# Questions at the Interface: A Nanobody Against a Nocardia Recombinase Domain

The target is the resolvase/invertase-type recombinase catalytic domain-containing protein from Nocardia, and the binder is a nanobody; residues are numbered sequentially along each chain shown.

Target sequence: MTSPHPAARATSGVPDPYRADTRARPHRVKLPPLCYGYVRTDLIDTDRIGEFDEELALIARVQFGHELAGVFHEPPPQNCQLPPALVCLATECARAEANMILTPVGHLSGLAVARMSILDYLAAKTPAHVIEIRMTT

Starting nanobody sequence: QVQLQESGGGLVQAGGSLRLSCAASGTTDNFIGMGWYRQAPGKEREFVATIFRLFGPIYADSVKGRFTISRDNAKNTVYLQMNSLKPEDTAVYYCAVLRRGPGAKKYWGQGTQVTVSS

The structures here are modelled, and each effect on binding is a calculation based on how a structure prediction model scored the interface, not a measurement.

## Charges and greasy side chains in CDR2 and CDR3

What happens when two of the binder's arginines become aromatic rings, through R53H in CDR2 and R100Y in CDR3? In the starting design, R53 forms a salt bridge with the target's E51, lies near the like-charged R48, and makes backbone hydrogen bonds to E55 and T136. R100 forms salt bridges with E51 and E54.

The pair is predicted to impair binding, so the starting design remains the running best. H53 hydrogen-bonds to R48 and E51 and keeps the backbone bond to E55, while Y100 only packs against E51 and E54. A likely reason is the loss of positive charge facing acidic helix residues.

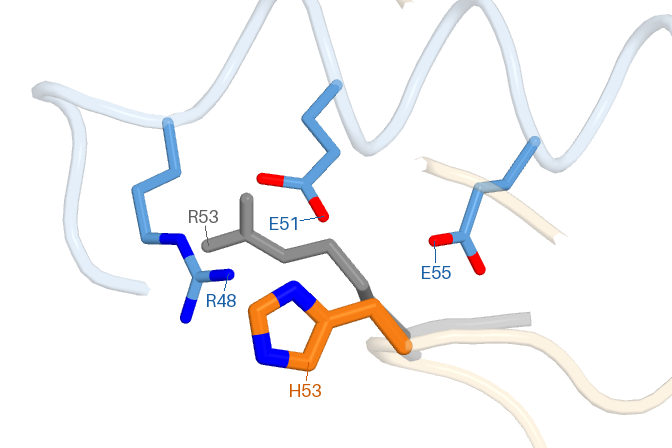
Close-up of R53H, with the old binder laid onto the new pose; the old side chain is gray, the new one orange, and target residues R48, E51 and E55 are blue. Only one of the repeated predictions is pictured each time, with dashes for its possible hydrogen bonds; the description keeps to bonds found in a majority of the models.

Can the neighboring CDR2 positions take L54A and F55R together? L54 packs against the target's R48, E51, F52 and E55 and bonds through its backbone to E55 and T136. F55 lies among F52, E55, L56, I59, P104, I133 and M135, with a backbone hydrogen bond to E55.

The calculation strongly disfavors this pair, and the starting design stays in place. The model finds no reliable placement for the variant, so no new contacts can be read. One plausible cause is that R55 brings a charge into largely greasy surroundings, though L54A changes at the same time.

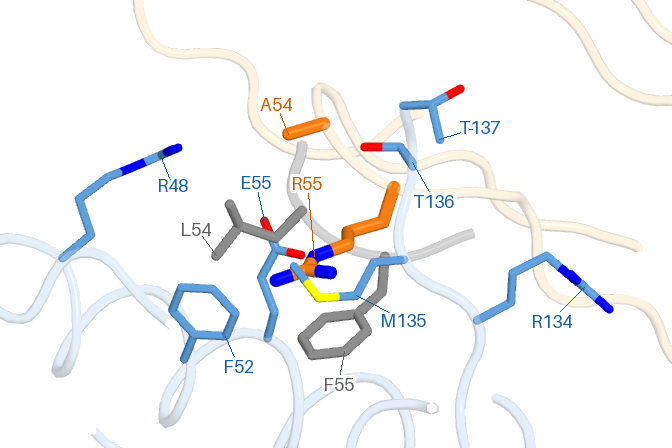
Close-up of L54A and F55R, with the variant laid onto the earlier design's pose, near target residues R48, F52, E55, R134, M135, T136 and T137.

What if the far end of CDR2 becomes more polar, with I58H and Y59N? I58 packs against the target's I59 and Q63, whereas Y59 makes only marginal contact with Q63.

This variant is expected to be a weaker binder than the running best, which is unchanged. H58 gains a hydrogen bond to Q63 but no longer packs against I59, and N59 has no lasting contact. Trading a greasy contact for a polar one may be part of the cost, but the evidence is thin.

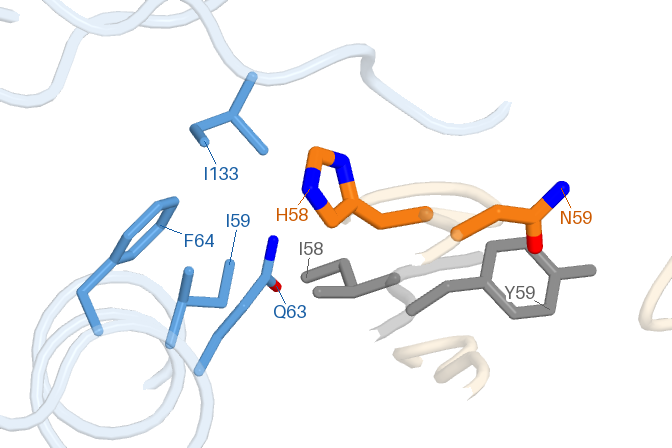
Close-up of I58H and Y59N beside target residues I59, Q63, F64 and I133.

How does the loop respond when R53H is paired with L54R, so that the positive charge moves one position along? R53 provides the salt bridge to E51 and backbone bonds to E55 and T136; L54 provides packing on the helix and its own backbone bonds to the same two residues.

Binding is predicted to be severely impaired, and the mutations are not carried forward. No dependable pose emerges. R54 would put a positive charge where L54 sat against the target's R48, and that repulsion may contribute, even with E51 and E55 nearby.

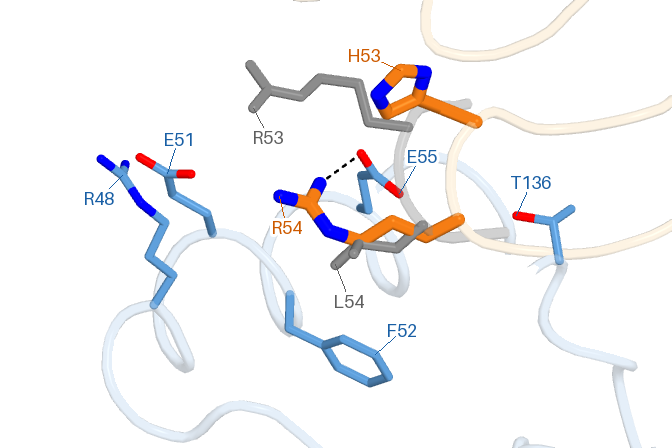
Close-up of R53H and L54R around target residues R48, E51, F52, E55 and T136.

Does L54R fare differently when R53 is left alone and the partner is I32K in CDR1? I32 packs against the target's L58, and L54 has the same packing and backbone bonds as before.

It is expected to be a much weaker binder, and the running best is still the starting design. Again the model cannot settle the complex. L54R is common to this step and the previous one, which makes it a reasonable suspect, but I32K also places a charge against greasy L58, so neither mutation can be blamed alone.

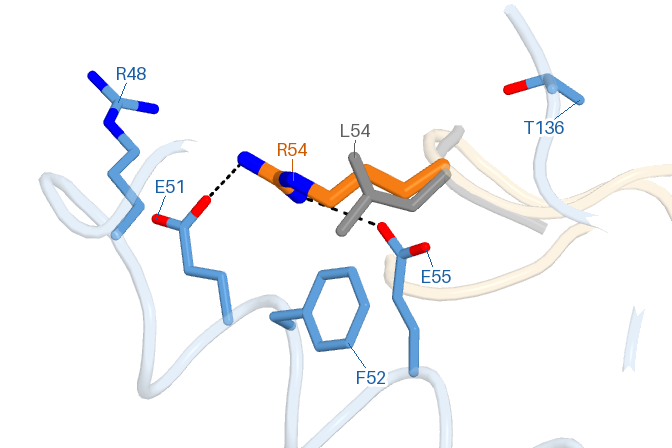
Close-up of L54R near target residues R48, E51, F52, E55 and T136.

What about the start of the CDR2 tip, where F52N and R53Y are made together? F52 packs against the target's E55, L58 and I59, and R53 holds its salt bridge to E51 and backbone bonds to E55 and T136.

The calculation turns strongly against the pair, and the starting design is kept. With no trustworthy pose, the contacts cannot show which change matters more. The likely losses are F52's greasy aromatic surface beside L58 and I59, and R53's positive charge beside E51.

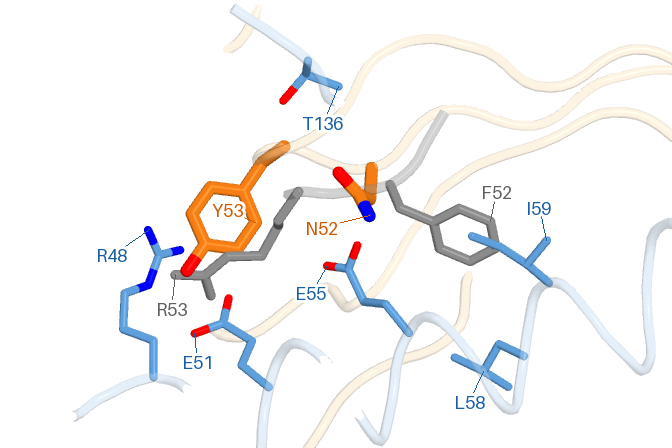
Close-up of F52N and R53Y, with the variant laid onto the earlier design's pose, near target residues R48, E51, E55, L58, I59 and T136.

Is R100 in CDR3 needed if its side chain is removed entirely, by R100G alongside Y59N? R100 makes salt bridges with the target's E51 and E54 and packs against E54, while Y59 has only its faint contact with Q63.

The double mutant is predicted to impair binding, so neither mutation is kept. G100 just grazes E54, N59 has no lasting contact, and R53 adds packing against E51. Losing R100's charge opposite the acidic pair is the likelier cause, since Y59 had little contact to lose.

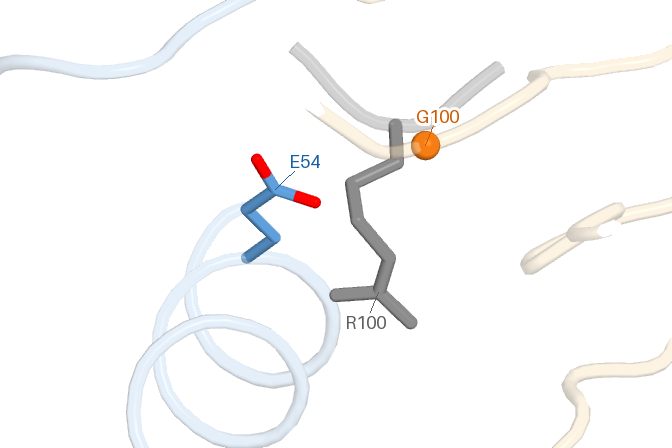
Close-up of R100G, with the old binder laid onto the new pose, beside target residue E54.

## The CDR3 contact with L58

Could CDR3 fill the space around the target's L58 differently, with L98F and A104V? In the running best, L98 and A104 both pack against L58.

This pair is favored by the calculation and becomes the new running best. F98 packs against V62 as well as L58, while V104 makes only slight contact with L58. The larger aromatic ring at position 98 probably accounts for the wider greasy contact, though the gain belongs to the pair as tested.

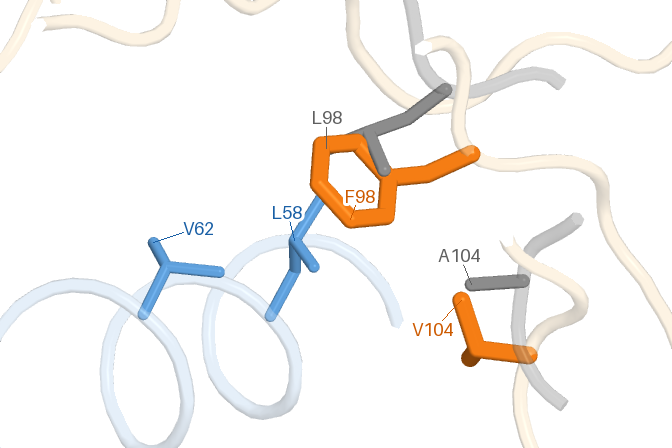
Close-up of L98F and A104V beside target residues L58 and V62.

## The tip of CDR2

With F98 and V104 in place, can asparagine serve at both F52 and L54? F52 packs against the target's E55, L58 and I59. L54 packs against R48, E51, F52 and E55, with backbone bonds to E55 and T136.

F52N and L54N together are expected to make a weaker binder, and the running best stands. N54 gains side-chain hydrogen bonds to R48, E51 and E55 and keeps backbone bonds to E55 and T136, but N52 now packs only against E55. The new polar bonds apparently do not repay the lost greasy contact with L58 and I59.

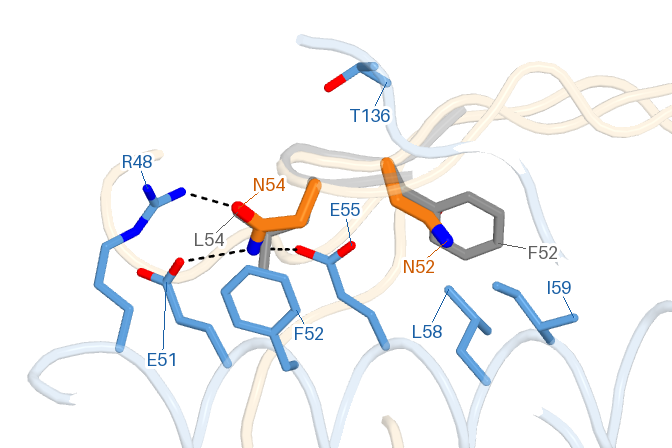
Close-up of F52N and L54N around target residues R48, E51, F52, E55, L58, I59 and T136.

What if position 52 stays greasy but loses its ring, as F52I, while L54 becomes proline? The old residues make the same contacts as in the previous step: F52 on the helix, L54 on both the helix and the loop at T136.

F52I with L54P is heavily disfavored by the calculation and is dropped. The model gives no settled pose. Proline's rigid ring may suit this position poorly, because L54 depends on backbone bonds, but F52I could also contribute.

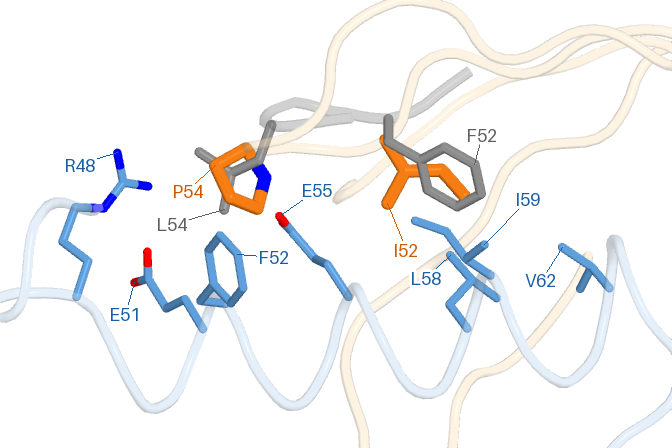
Close-up of F52I and L54P near target residues R48, E51, F52, E55, L58, I59 and V62.

Can lysine replace arginine at position 53 while position 58 takes a ring, through R53K and I58Y? In the running best, R53 makes a backbone hydrogen bond to E55, and I58 packs against Q63.

The running best survives this step, as the pair is predicted to impair binding. Yet K53 forms a salt bridge with E51 and keeps its backbone bond, Y58 adds contact with I133, and the binder's T50 hydrogen-bonds to Q63. F47 loses V62 and L54 loses R48. These mixed changes do not clearly explain the result.

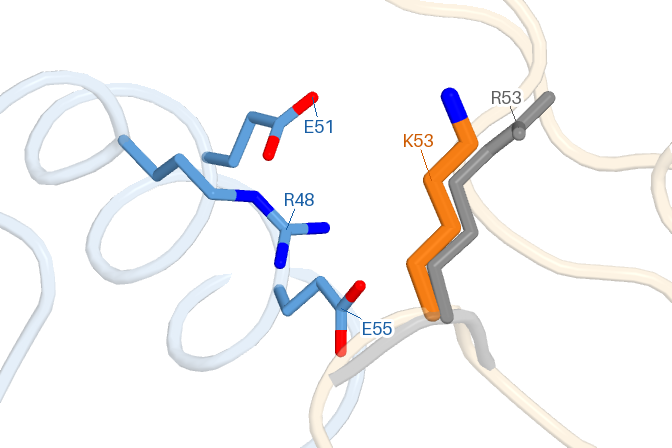
Close-up of R53K beside target residues R48, E51 and E55.

## Lysine 53 and the ring at position 98

Does R53K behave differently with another partner, F98Y in CDR3? R53 still makes its backbone bond to the target's E55, and F98 packs against L58 and V62.

Here the calculation favors the variant, and K53 and Y98 join V104 in the new running best. K53 bonds through its backbone to both E55 and T136, while Y98 keeps L58 but gives up V62. The added backbone bond may help. Since R53K also appears in the disfavored pair with I58Y, lysine at 53 is evidently not ruinous in itself.

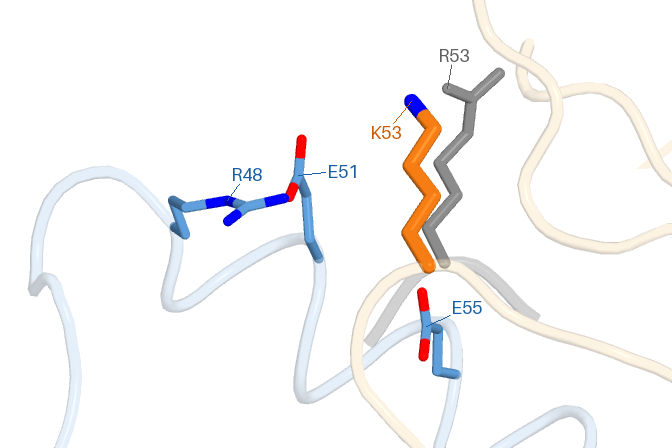
Close-up of R53K, in the step that also carries F98Y, beside target residues R48, E51 and E55.

## Size and shape along CDR2

If greasy contact matters, would tryptophan at two positions extend it? F55W and I58W are made together. F55 packs against the target's F52, E55, L56, I59, P104, I133 and M135 and has a backbone bond to E55; I58 packs against Q63.

The answer from the calculation is unfavorable: this is expected to be a weaker binder, and neither tryptophan is kept. W55 adds R134 but loses the backbone bond to E55, and W58 adds I59 and I133. K53 also gains a salt bridge with E51. More contact does not bring a better prediction here; the bulk of the new rings may carry a cost.

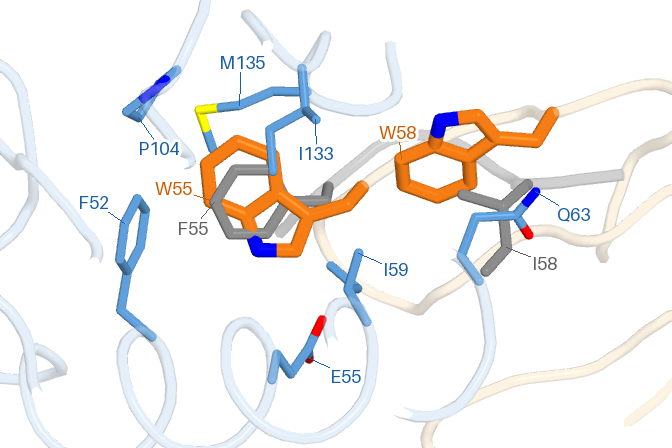
Close-up of F55W and I58W among target residues F52, E55, I59, Q63, P104, I133 and M135.

How much side chain do positions 54 and 58 really need? L54T and I58G test smaller ones. L54 packs against the target's R48, E51, F52 and E55 and has backbone bonds to E55 and T136, while I58 touches Q63.

The pair is predicted to leave binding about the same, so the running best is retained. T54 keeps the backbone bonds, adds a side-chain hydrogen bond to E55, and packs against F52 and M135. G58 scarcely meets Q63, though F47 now packs there. The preserved backbone bonds may help T54 stand in for leucine.

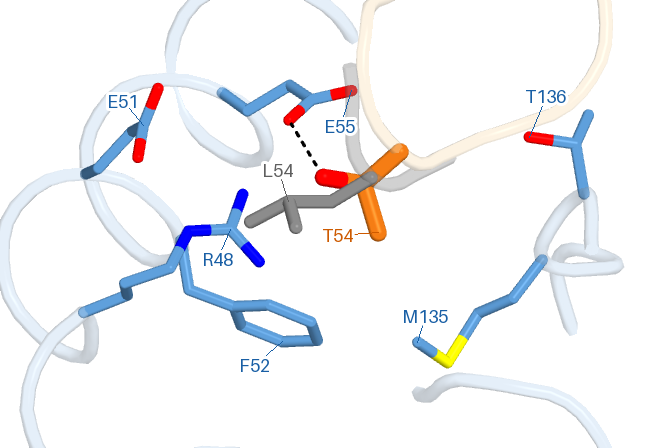
Close-up of L54T near target residues R48, E51, F52, E55, M135 and T136.

## CDR1 and position 55

Can both I32 in CDR1 and F55 in CDR2 be trimmed while staying greasy, as I32V and F55I? I32 now packs against the target's E54, E55 and L58, and F55 retains its broad contact and backbone bond to E55.

The calculation disfavors this variant by a wide margin, and it is set aside. V32 reaches only L58. I55 loses P104 and M135 but adds a backbone bond to T136. The smaller valine may cover the helix less well, yet these changes look modest beside so large a predicted loss.

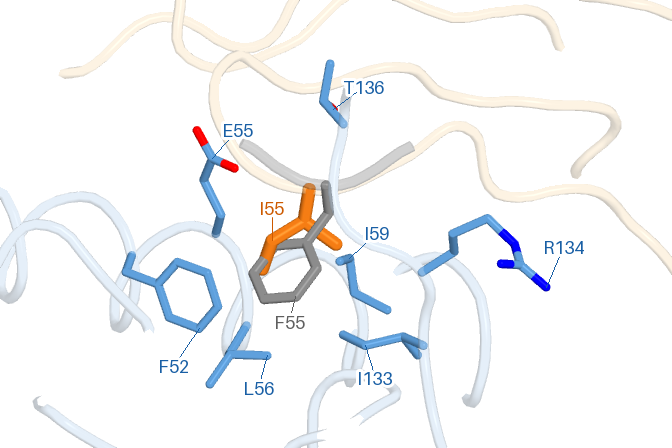
Close-up of F55I, in the step that also carries I32V, near target residues F52, E55, L56, I59, I133, R134 and T136.

What if F55I is kept and position 32 becomes polar instead, as I32N? The old residues and their contacts are those of the previous step.

This too is expected to be a much weaker binder, and the running best does not change. The whole pose shifts: N32 packs only against L58, I55 loses F52, P104 and M135, and Y98 lets go of L58. Both replacements at position 32 are smaller than isoleucine and lose E54 and E55, which may matter, but F55I accompanies each.

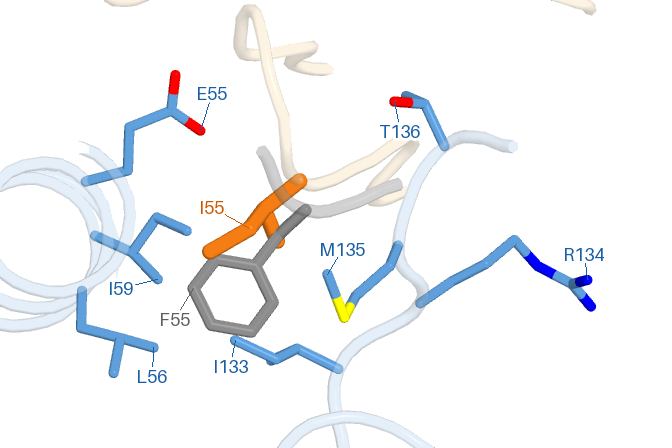
Close-up of F55I, in the step that also carries I32N, with the old binder laid onto the new pose, near target residues E55, L56, I59, I133, R134, M135 and T136.

Would a hydroxyl on the ring at 55 help, if the ring at 98 is removed? F55Y is paired with Y98V. F55 has its wide greasy contact and backbone bond to the target's E55, and Y98 packs against L58.

The pair is predicted to impair binding and is not adopted. Y55 keeps every contact of F55 and adds a side-chain hydrogen bond to the backbone of F52. V98 still touches L58, and I32 loses E54. The contacts hardly explain the drop; losing the aromatic surface at 98 is one possibility.

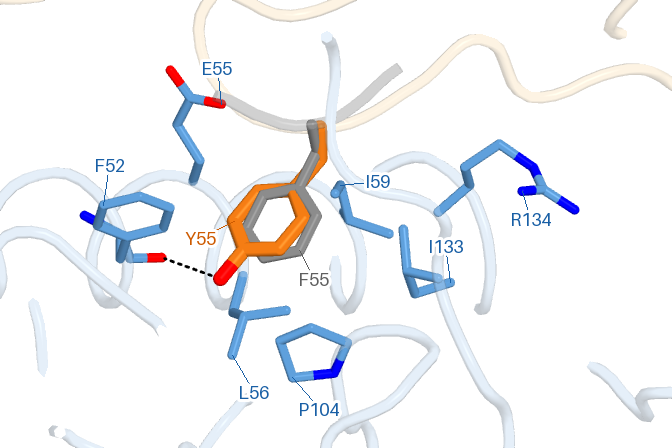
Close-up of F55Y near target residues F52, E55, L56, I59, P104, I133 and R134.

What does F55I do when I32 is untouched and the partner is P57A, also in CDR2? F55 has the same contacts as before, and P57 has no lasting contact with the target.

The calculation favors this pair over the running best, so I55 and A57 are carried forward. I55 still packs against F52, E55, L56, I59 and I133, keeps its backbone bond to E55 and adds one to T136. A57 also bonds to T136 through its backbone. K53 loses T136, and L54 exchanges it for T137. The new backbone bonds may compensate for the contact lost with the ring, but the two mutations cannot be separated.

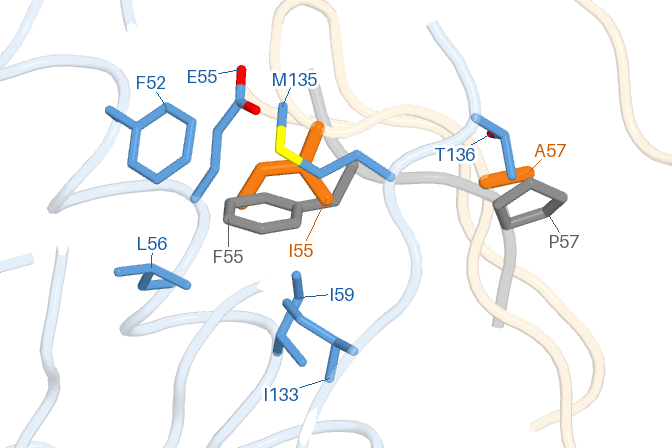
Close-up of F55I and P57A near target residues F52, E55, L56, I59, I133, M135 and T136.

That last variant is the overall best. It differs from the starting design by R53K, F55I, P57A, L98Y and A104V, and is predicted to bind far better.

Final nanobody sequence: QVQLQESGGGLVQAGGSLRLSCAASGTTDNFIGMGWYRQAPGKEREFVATIFKLIGAIYADSVKGRFTISRDNAKNTVYLQMNSLKPEDTAVYYCAVYRRGPGVKKYWGQGTQVTVSS

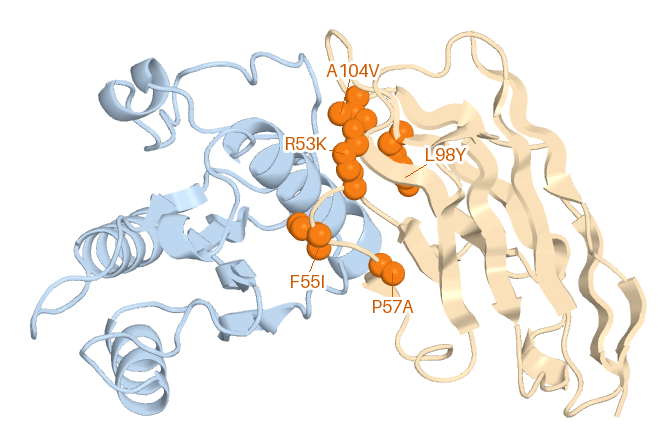
The whole final complex, with the target in pale blue, the binder in pale orange, and the side chains that differ from the start as orange spheres.

## What this target wants from a binder

Which positions carry the interface? In the model, CDR2 does most of the work, lying against the target's helix from R48 to Q63 and the nearby stretch from I133 to T137. I32 in CDR1 and positions 98 and 100 in CDR3 support it.

What should each position offer? The predictions favor greasy side chains at 32, 52 and 55. Isoleucine at 55 is favored alongside P57A but not alongside changes to I32, so keeping I32 looks prudent. Position 54 suits leucine, and threonine appears tolerable when paired with I58G. Position 98 does best with a large aromatic, either phenylalanine or tyrosine, near L58. Positive charge fits at 53, as arginine or lysine, and at 100, as arginine, facing acidic E51 and E54.

What is best avoided? Arginine at 54 fares very badly in both pairs that contain it, as do the pairs with arginine at 55 or proline at 54. Asparagine at 52 is disfavored with either partner. Position 58 is less clear: histidine, tyrosine and tryptophan all occur in disfavored pairs, while glycine occurs in a neutral one. Since every step changes two residues, these are leanings of the predictions, not proven rules for single positions.